Q: The target is a molybdopterin synthase sulfur carrier subunit from unclassified Chloroflexota: MNIEIAIPPFLQPLTGNVKQLSVSGGTVSACLDDLVKRYPGLKERLFGRDGQLPKGINVFINGKNVYPDGLSGPVHVGDKIHISYVVLGG

The starting design is an 88-residue minibinder: SSKQLERALGLVLFIIQDLNRGYPPDEIIKFDKAYIKYLKEPESIKVALKGVKKVLKSMKGEDEKEKRKILRELIKAIEKRLKEVEAQ

In silico complex, binder last:
Amino acid sequence: MNIEIAIPPFLQPLTGNVKQLSVSGGTVSACLDDLVKRYPGLKERLFGRDGQLPKGINVFINGKNVYPDGLSGPVHVGDKIHISYVVLGG
Amino acid sequence: SSKQLERALGLVLFIIQDLNRGYPPDEIIKFDKAYIKYLKEPESIKVALKGVKKVLKSMKGEDEKEKRKILRELIKAIEKRLKEVEAQ
Repeated sequence: MNIEIAIPPFLQPLTGNVKQLSVSGGTVSACLDDLVKRYPGLKERLFGRDGQLPKGINVFINGKNVYPDGLSGPVHVGDKIHISYVVLGG
Repeated sequence: SSKQLERALGLVLFIIQDLNRGYPPDEIIKFDKAYIKYLKEPESIKVALKGVKKVLKSMKGEDEKEKRKILRELIKAIEKRLKEVEAQ
């Protein structure tokens, strides 16, 4: 039941500087729900009132981007999820 | 530092998303002002300031008066933060 989530630096202030943690859930979205349940301030930044991730954020499973259409997709024990800020052209 | 730069870009992202989601102006200002305190390096704060000023410059429509007002308030707060950090 252990899914690892890595917290990017721009979200770490909202998790008390936790850099990664284990979550549970059968889908990517369920894992994200578990994460924000533990950190309500993070819920406002990730989901807002509309329940949608911001356009500037991507979600990866084992290095594969699954946002936006793959959040209902399955996760398996040992998967690693990370949240990333999209680098806008600089 | 790279962590501070990422936080600065994250602030710009959060401001853009808050405006697009249409939250009340006082909630946007309160929420994004609270994040500014996590910016602790002058160069990273300058990046955030430049980013928010670019957003303001892009908003020229009559229907965007409220958004411009919010952005000006946030710019003042970021400028205040820069001065505080530079005085340390």

How does it sit?

A: All structures and outcomes here come from computation, not measurement. The binder's first helix lies across target Pro9, Phe10 and Tyr85, while its second reaches target Pro13 and Glu44. Binder Asp18 and Asp32 form salt bridges with target Arg45.

Q: In the first round, is predicted binding stronger or weaker with p.Arg21Lys?

A: Weaker. Binder Arg21 pairs with target Asp50 and hydrogen-bonds to the backbone of target Gln52. The lysine variant cannot be placed reliably. Its charge is unchanged, so arginine's reach and broader hydrogen-bonding group may matter. The start remains the working design.

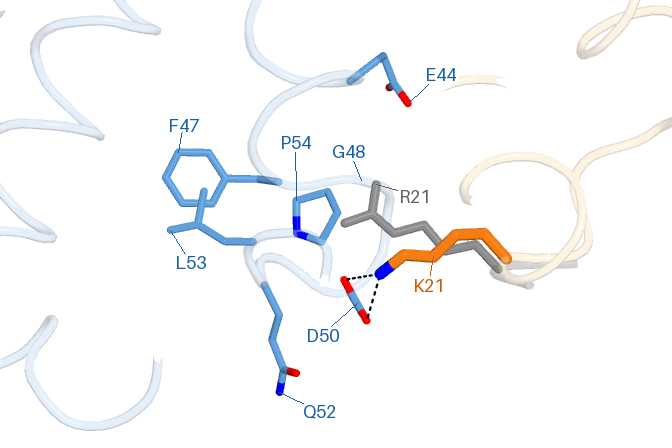
Close-up of p.Arg21Lys, with the old side chain gray, the new one orange, and target residues, including Asp50 and Gln52, blue. Here and below, any dashes link polar atoms that lie close in one sampled model; the text follows the consensus of the predictions, so the two can differ.

Q: Say whether p.Tyr38His raises predicted binding.

A: It does, and it joins the working design. Either ring, on the second helix, rests against target Pro13. Elsewhere, binder Leu13 gains contact with target Pro54, Phe14 with target Leu14, and Arg21 with the backbone of target Glu44. The smaller ring may let the binder settle more closely.

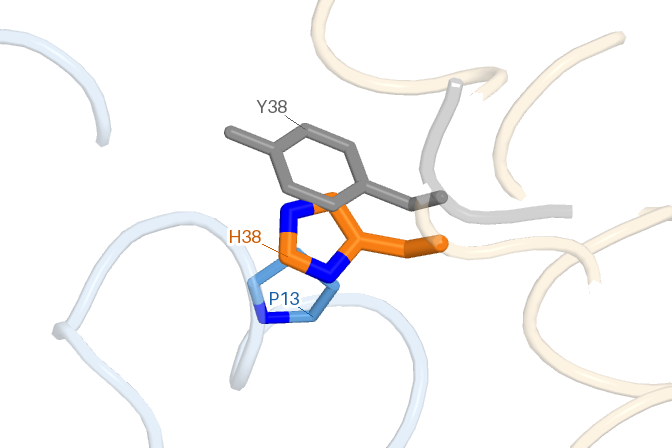
The p.Tyr38His substitution beside target Pro13.

Q: Which way does p.Leu9Gly/p.Phe31Lys shift expected affinity?

A: Sharply upward, and both are carried forward. On the second helix, Lys31 trades a backbone hydrogen bond with target Arg45 for a salt bridge to target Glu44. On the first, Gly9 largely gives up leucine's contact with target Val87. The new charge pair is a plausible benefit, but neither substitution is tested alone.

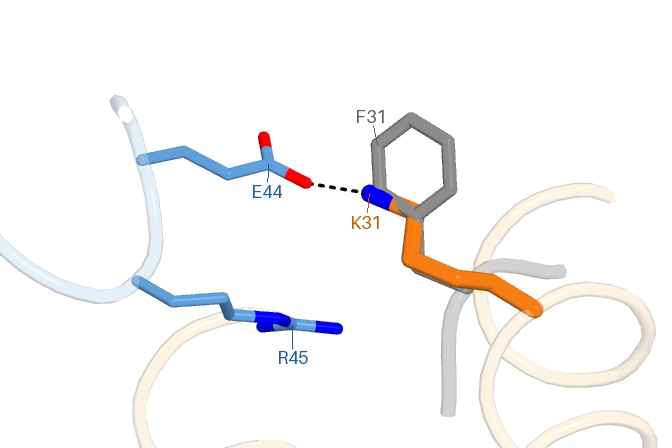
The p.Phe31Lys substitution with target Glu44 and Arg45.

Q: Weaker or stronger in the predictions: the binder with p.Lys3Asp?

A: Weaker, so it is set aside. Both residues, near the start of the first helix, touch target Pro9, and aspartate removes a like-charge approach to target Lys19. That looks favorable, so the local contacts do not explain the drop. Farther off, binder Phe14 and Gln17 lose hydrogen bonds with target Arg45.

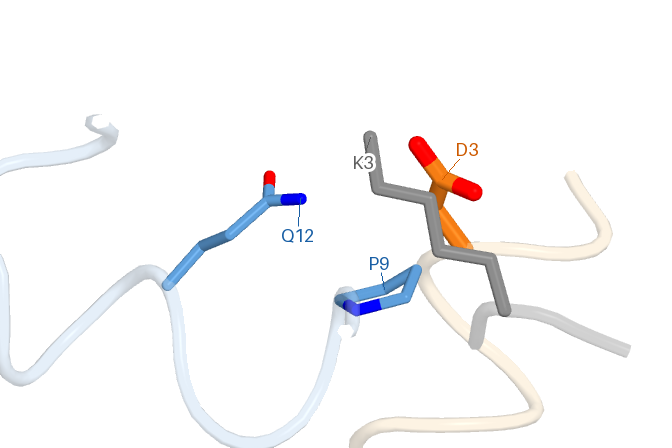
The p.Lys3Asp substitution with target Pro9 and Gln12.

Q: Does p.Lys3Glu/p.Arg7Ile/p.Gly10Ala/p.Phe14His help or hurt?

A: It hurts predicted binding greatly. Along the first helix, Glu3 still meets target Pro9, but Ile7 loses arginine's bond to that proline's backbone. Ala10 presses against target Phe10 and Tyr85, while His14 leaves target Leu14 and bonds to target Tyr85. Crowding and a more polar ring may suit this hydrophobic patch poorly, though no single cause is isolated.

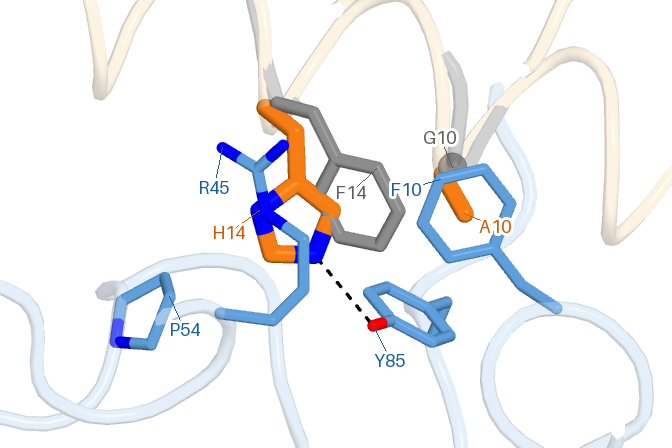
The p.Gly10Ala/p.Phe14His substitutions near target Phe10, Arg45 and Tyr85, with the old binder laid onto the new pose.

Q: How does p.Asp32Asn affect recognition of the target?

A: Recognition is predicted to suffer. Asp32, on the second helix, makes a salt bridge with target Arg45; asparagine keeps only a hydrogen bond. Since the two side chains are almost the same size, the charge probably matters. Asp32 stays.

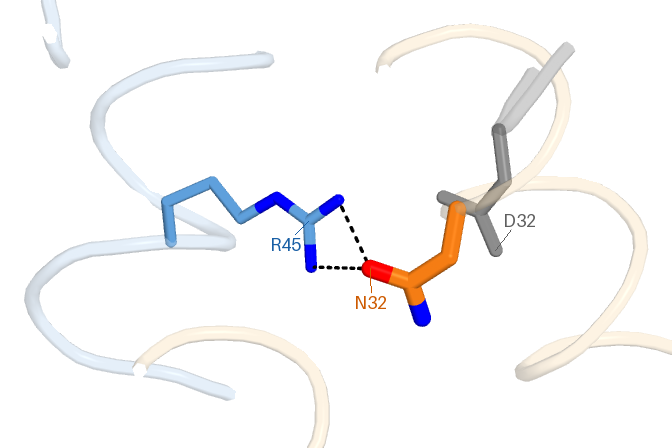
The p.Asp32Asn substitution beside target Arg45.

Q: Pick the word for modelled binding with p.Glu6Tyr/p.Arg7Lys: stronger or weaker?

A: Weaker, by a wide margin. Binder Glu6 lies against target Pro9, Phe10 and Tyr85 and hydrogen-bonds to the Phe10 backbone; tyrosine retains only the proline contact. Binder Lys7 still reaches target Pro13 but lacks arginine's bond to the backbone of target Pro9. Together they probably loosen the hold on this loop.

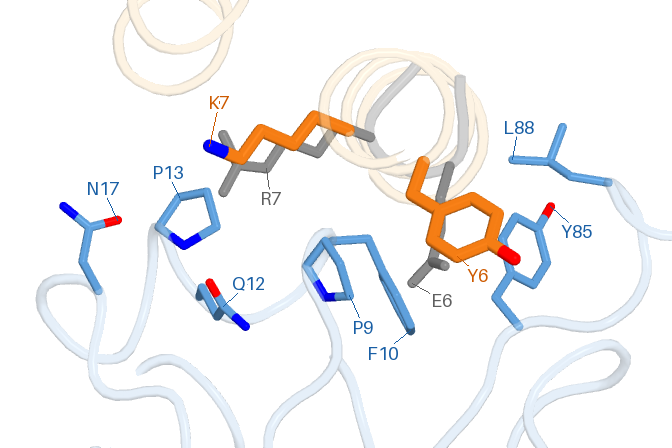
The p.Glu6Tyr/p.Arg7Lys substitutions with target Pro9, Phe10, Pro13 and Tyr85.

Q: Does p.Glu6Ile/p.Arg7Ile/p.Gly9Ile/p.His38Met raise computed binding?

A: It doesn't; it lowers it steeply, leaving no trustworthy placement. Isoleucine side chains cannot replace the hydrogen bonds from binder Glu6 and Arg7 to the target backbone. Ile9 also adds bulk near target Tyr85 and Val87, and Met38 replaces the ring against target Pro13. Their separate effects are unknown.

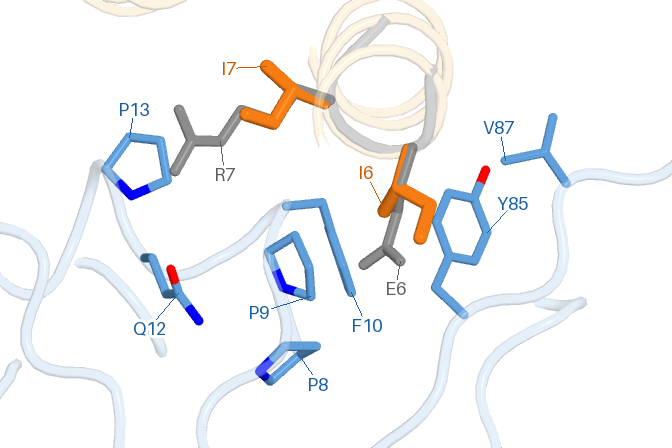
The p.Glu6Ile/p.Arg7Ile substitutions near target Pro9 and Phe10, with the variant laid onto the earlier pose.

Q: In which direction does p.Lys54Arg move affinity?

A: Neither; predicted affinity is about unchanged. Lys54, on the third helix, only grazes target Gly90, and arginine finds no lasting contact, as suits a peripheral position. The working design keeps lysine this round.

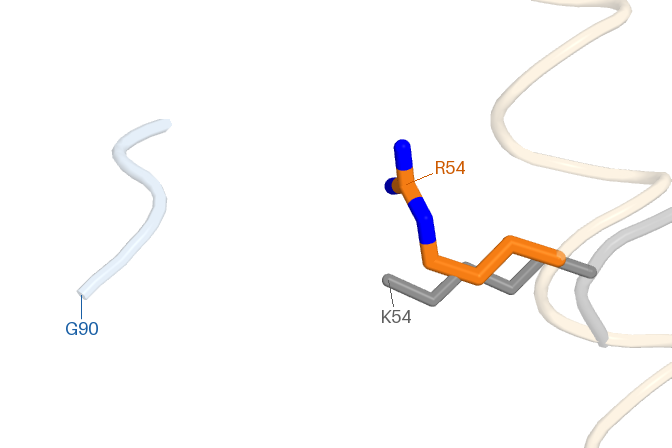
The p.Lys54Arg substitution with target Gly90.

Q: Is the binder with p.Arg21Gln/p.Lys31Glu expected to be weaker or stronger?

A: Much weaker. In the working design, Arg21 and Lys31 both form salt bridges with target Glu44, and Arg21 also bonds to the backbone of target Glu44 and Phe47. Gln21 engages only target Arg49, while Glu31 puts a negative charge beside target Glu44. Attraction probably gives way to repulsion.

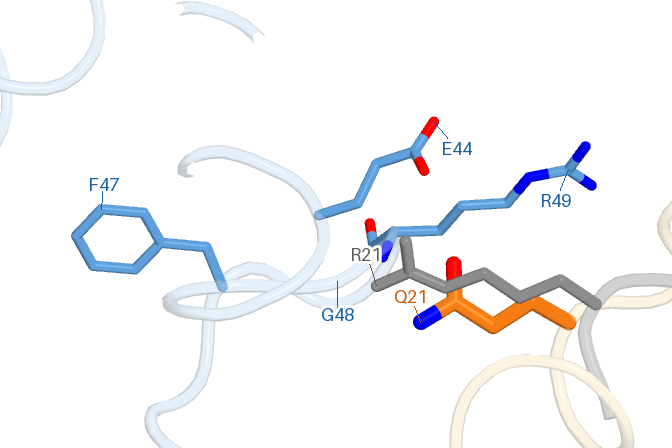
The p.Arg21Gln substitution with target Glu44, Phe47 and Arg49.

Q: Does p.Gly10Ser help or hurt?

A: It hurts badly in the predictions. Binder Gly10 lightly brushes target Phe10 and Tyr85, and the serine variant has no dependable bound arrangement. There may be too little room for a side chain against those rings, which also fits the earlier round containing alanine.

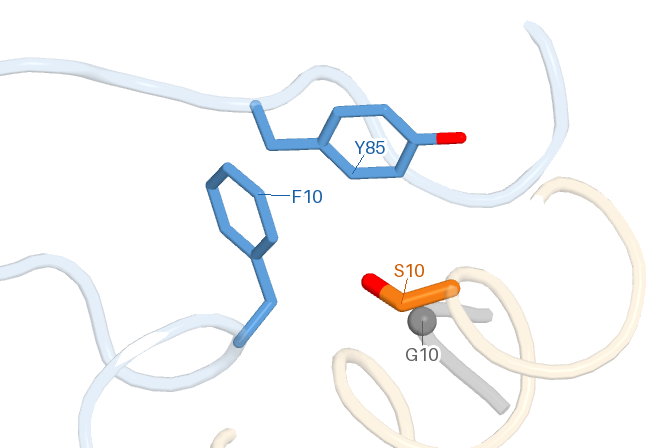
The p.Gly10Ser substitution with target Phe10 and Tyr85.

Q: Help me understand what p.Glu6Ala/p.Asp18Phe/p.Tyr23Phe/p.Tyr35Met does to recognition.

A: Predicted recognition suffers severely, and the new contacts are uncertain. Each substitution removes a polar group in use: binder Glu6 and Tyr35 bond to the backbone of target Phe10, Asp18 pairs with target Arg45, and loop residue Tyr23 bonds to target Glu44. Hydrophobic replacements apparently cannot compensate.

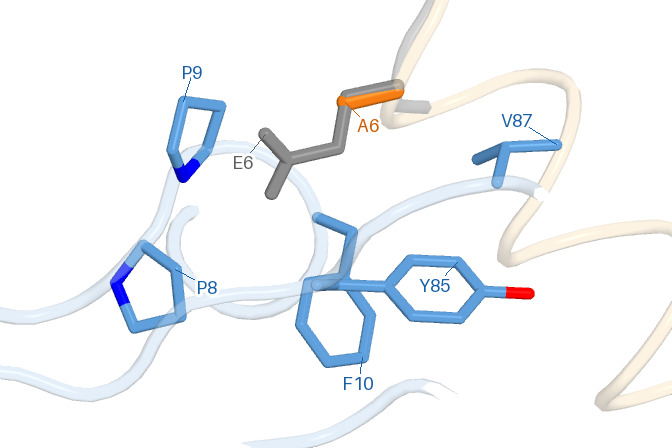
The p.Glu6Ala substitution near target Pro9, Phe10 and Tyr85, with the variant laid onto the earlier pose.

Q: Stronger or weaker: predicted binding with p.Lys3Ala/p.Glu6Met/p.Phe14Ala/p.Asp18Ala?

A: Far weaker, with no convincing fit to the target. The binder loses the Phe14 ring that lies against target Phe10, Leu14 and Arg45, the acidic groups of Glu6 and Asp18, and the long Lys3 side chain beside target Pro9. Any of these could contribute.

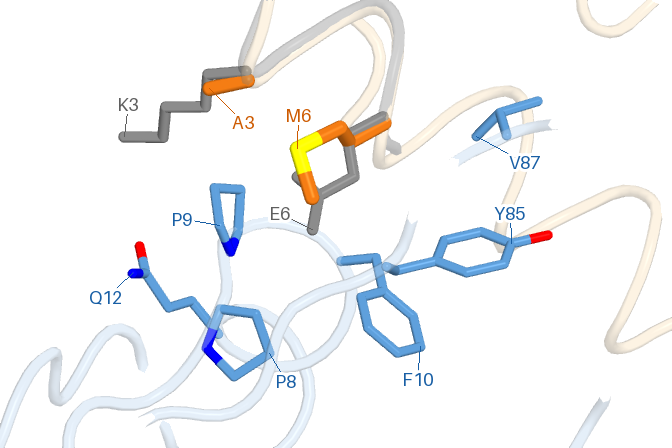
The p.Lys3Ala/p.Glu6Met substitutions near target Pro9 and Phe10, with the variant laid onto the earlier pose.

Q: Say whether p.Lys3Asp/p.Glu6Asp/p.Arg7Ile/p.Lys54Arg raises modelled binding.

A: It does, and all four enter the working design. Asp3 touches target Pro9 without placing a like charge near target Lys19. Asp6 preserves the bond to the backbone of target Phe10 and adds a backbone hydrogen bond with target Tyr85. Ile7 leans on target Pro9 instead of bonding to it, and Arg54 has no stable partner. Since Asp3 alone fares worse, context seems to matter, and no one substitution earns the credit.

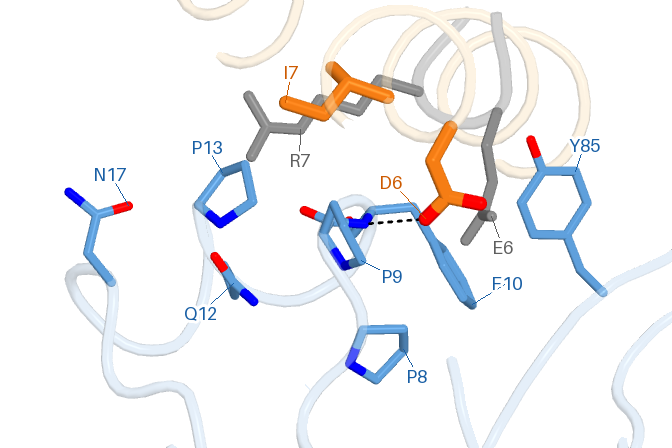
The p.Glu6Asp/p.Arg7Ile substitutions with target Pro9, Phe10 and Tyr85.

Q: Predict which way p.Tyr35Trp shifts affinity.

A: Downward; affinity is expected to drop. On the second helix, tryptophan keeps contact with target Pro13 and adds target Leu14, but loses tyrosine's hydrogen bond to the backbone of target Phe10. The hydroxyl seems worth more than the larger ring, and Tyr35 stays.

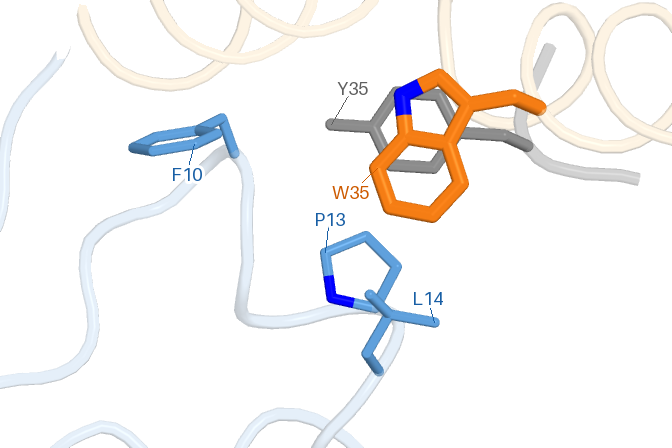
The p.Tyr35Trp substitution with target Phe10, Pro13 and Leu14.

Q: Weaker or stronger: the binder with p.Val12Arg/p.Leu13Gly?

A: Much weaker, by prediction. On the first helix, Arg12 only skims target Val87, as valine does, along with target Leu88. Gly13 loses most of leucine's contact with target Tyr85. Lost hydrophobic packing is a likely cause, and glycine may also loosen the helix, but the two substitutions cannot be separated.

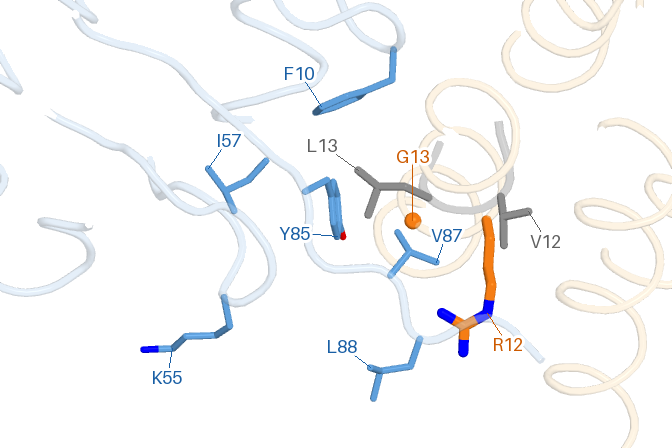
The p.Val12Arg/p.Leu13Gly substitutions with target Tyr85, Val87 and Leu88.

Q: Which design comes out best overall?

A: The one carrying p.Lys3Asp/p.Glu6Asp/p.Arg7Ile/p.Leu9Gly/p.Phe31Lys/p.Tyr38His/p.Lys54Arg. It is predicted to bind far better than the start, with a confidently modelled interface.

Its sequence is: SSDQLDIAGGLVLFIIQDLNRGYPPDEIIKKDKAYIKHLKEPESIKVALKGVKRVLKSMKGEDEKEKRKILRELIKAIEKRLKEVEAQ

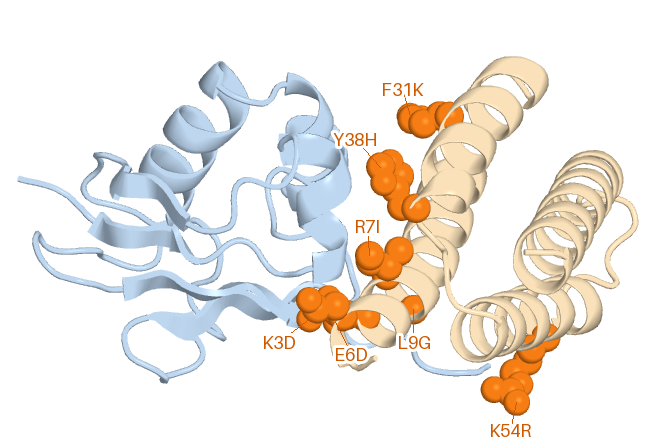
The whole final complex, with the target pale blue, the binder pale orange, and side chains that differ from the start as orange spheres.

Q: What does this target want from a binder?

A: Around target Pro9, Phe10 and Tyr85, the predictions favor close packing secured by hydrogen bonds. On the binder, that means an acid at 6 and tyrosine at 35 to reach the target backbone, glycine at 10, and hydrophobic Leu13 and Phe14. Histidine at 38 suits target Pro13. The evidence for positions 6, 13 and 14 comes only from combined substitutions.

Around target Glu44 and Arg45, they favor complementary charges: binder Arg21 and Lys31 toward the glutamate, and Asp18 and Asp32 toward the arginine, with 21 and 32 tested singly. They disfavor a side chain at binder position 10, an acid facing target Glu44, and stripping out several polar anchors at once. Even conservative choices, such as lysine at 21, asparagine at 32 or tryptophan at 35, are predicted to weaken binding.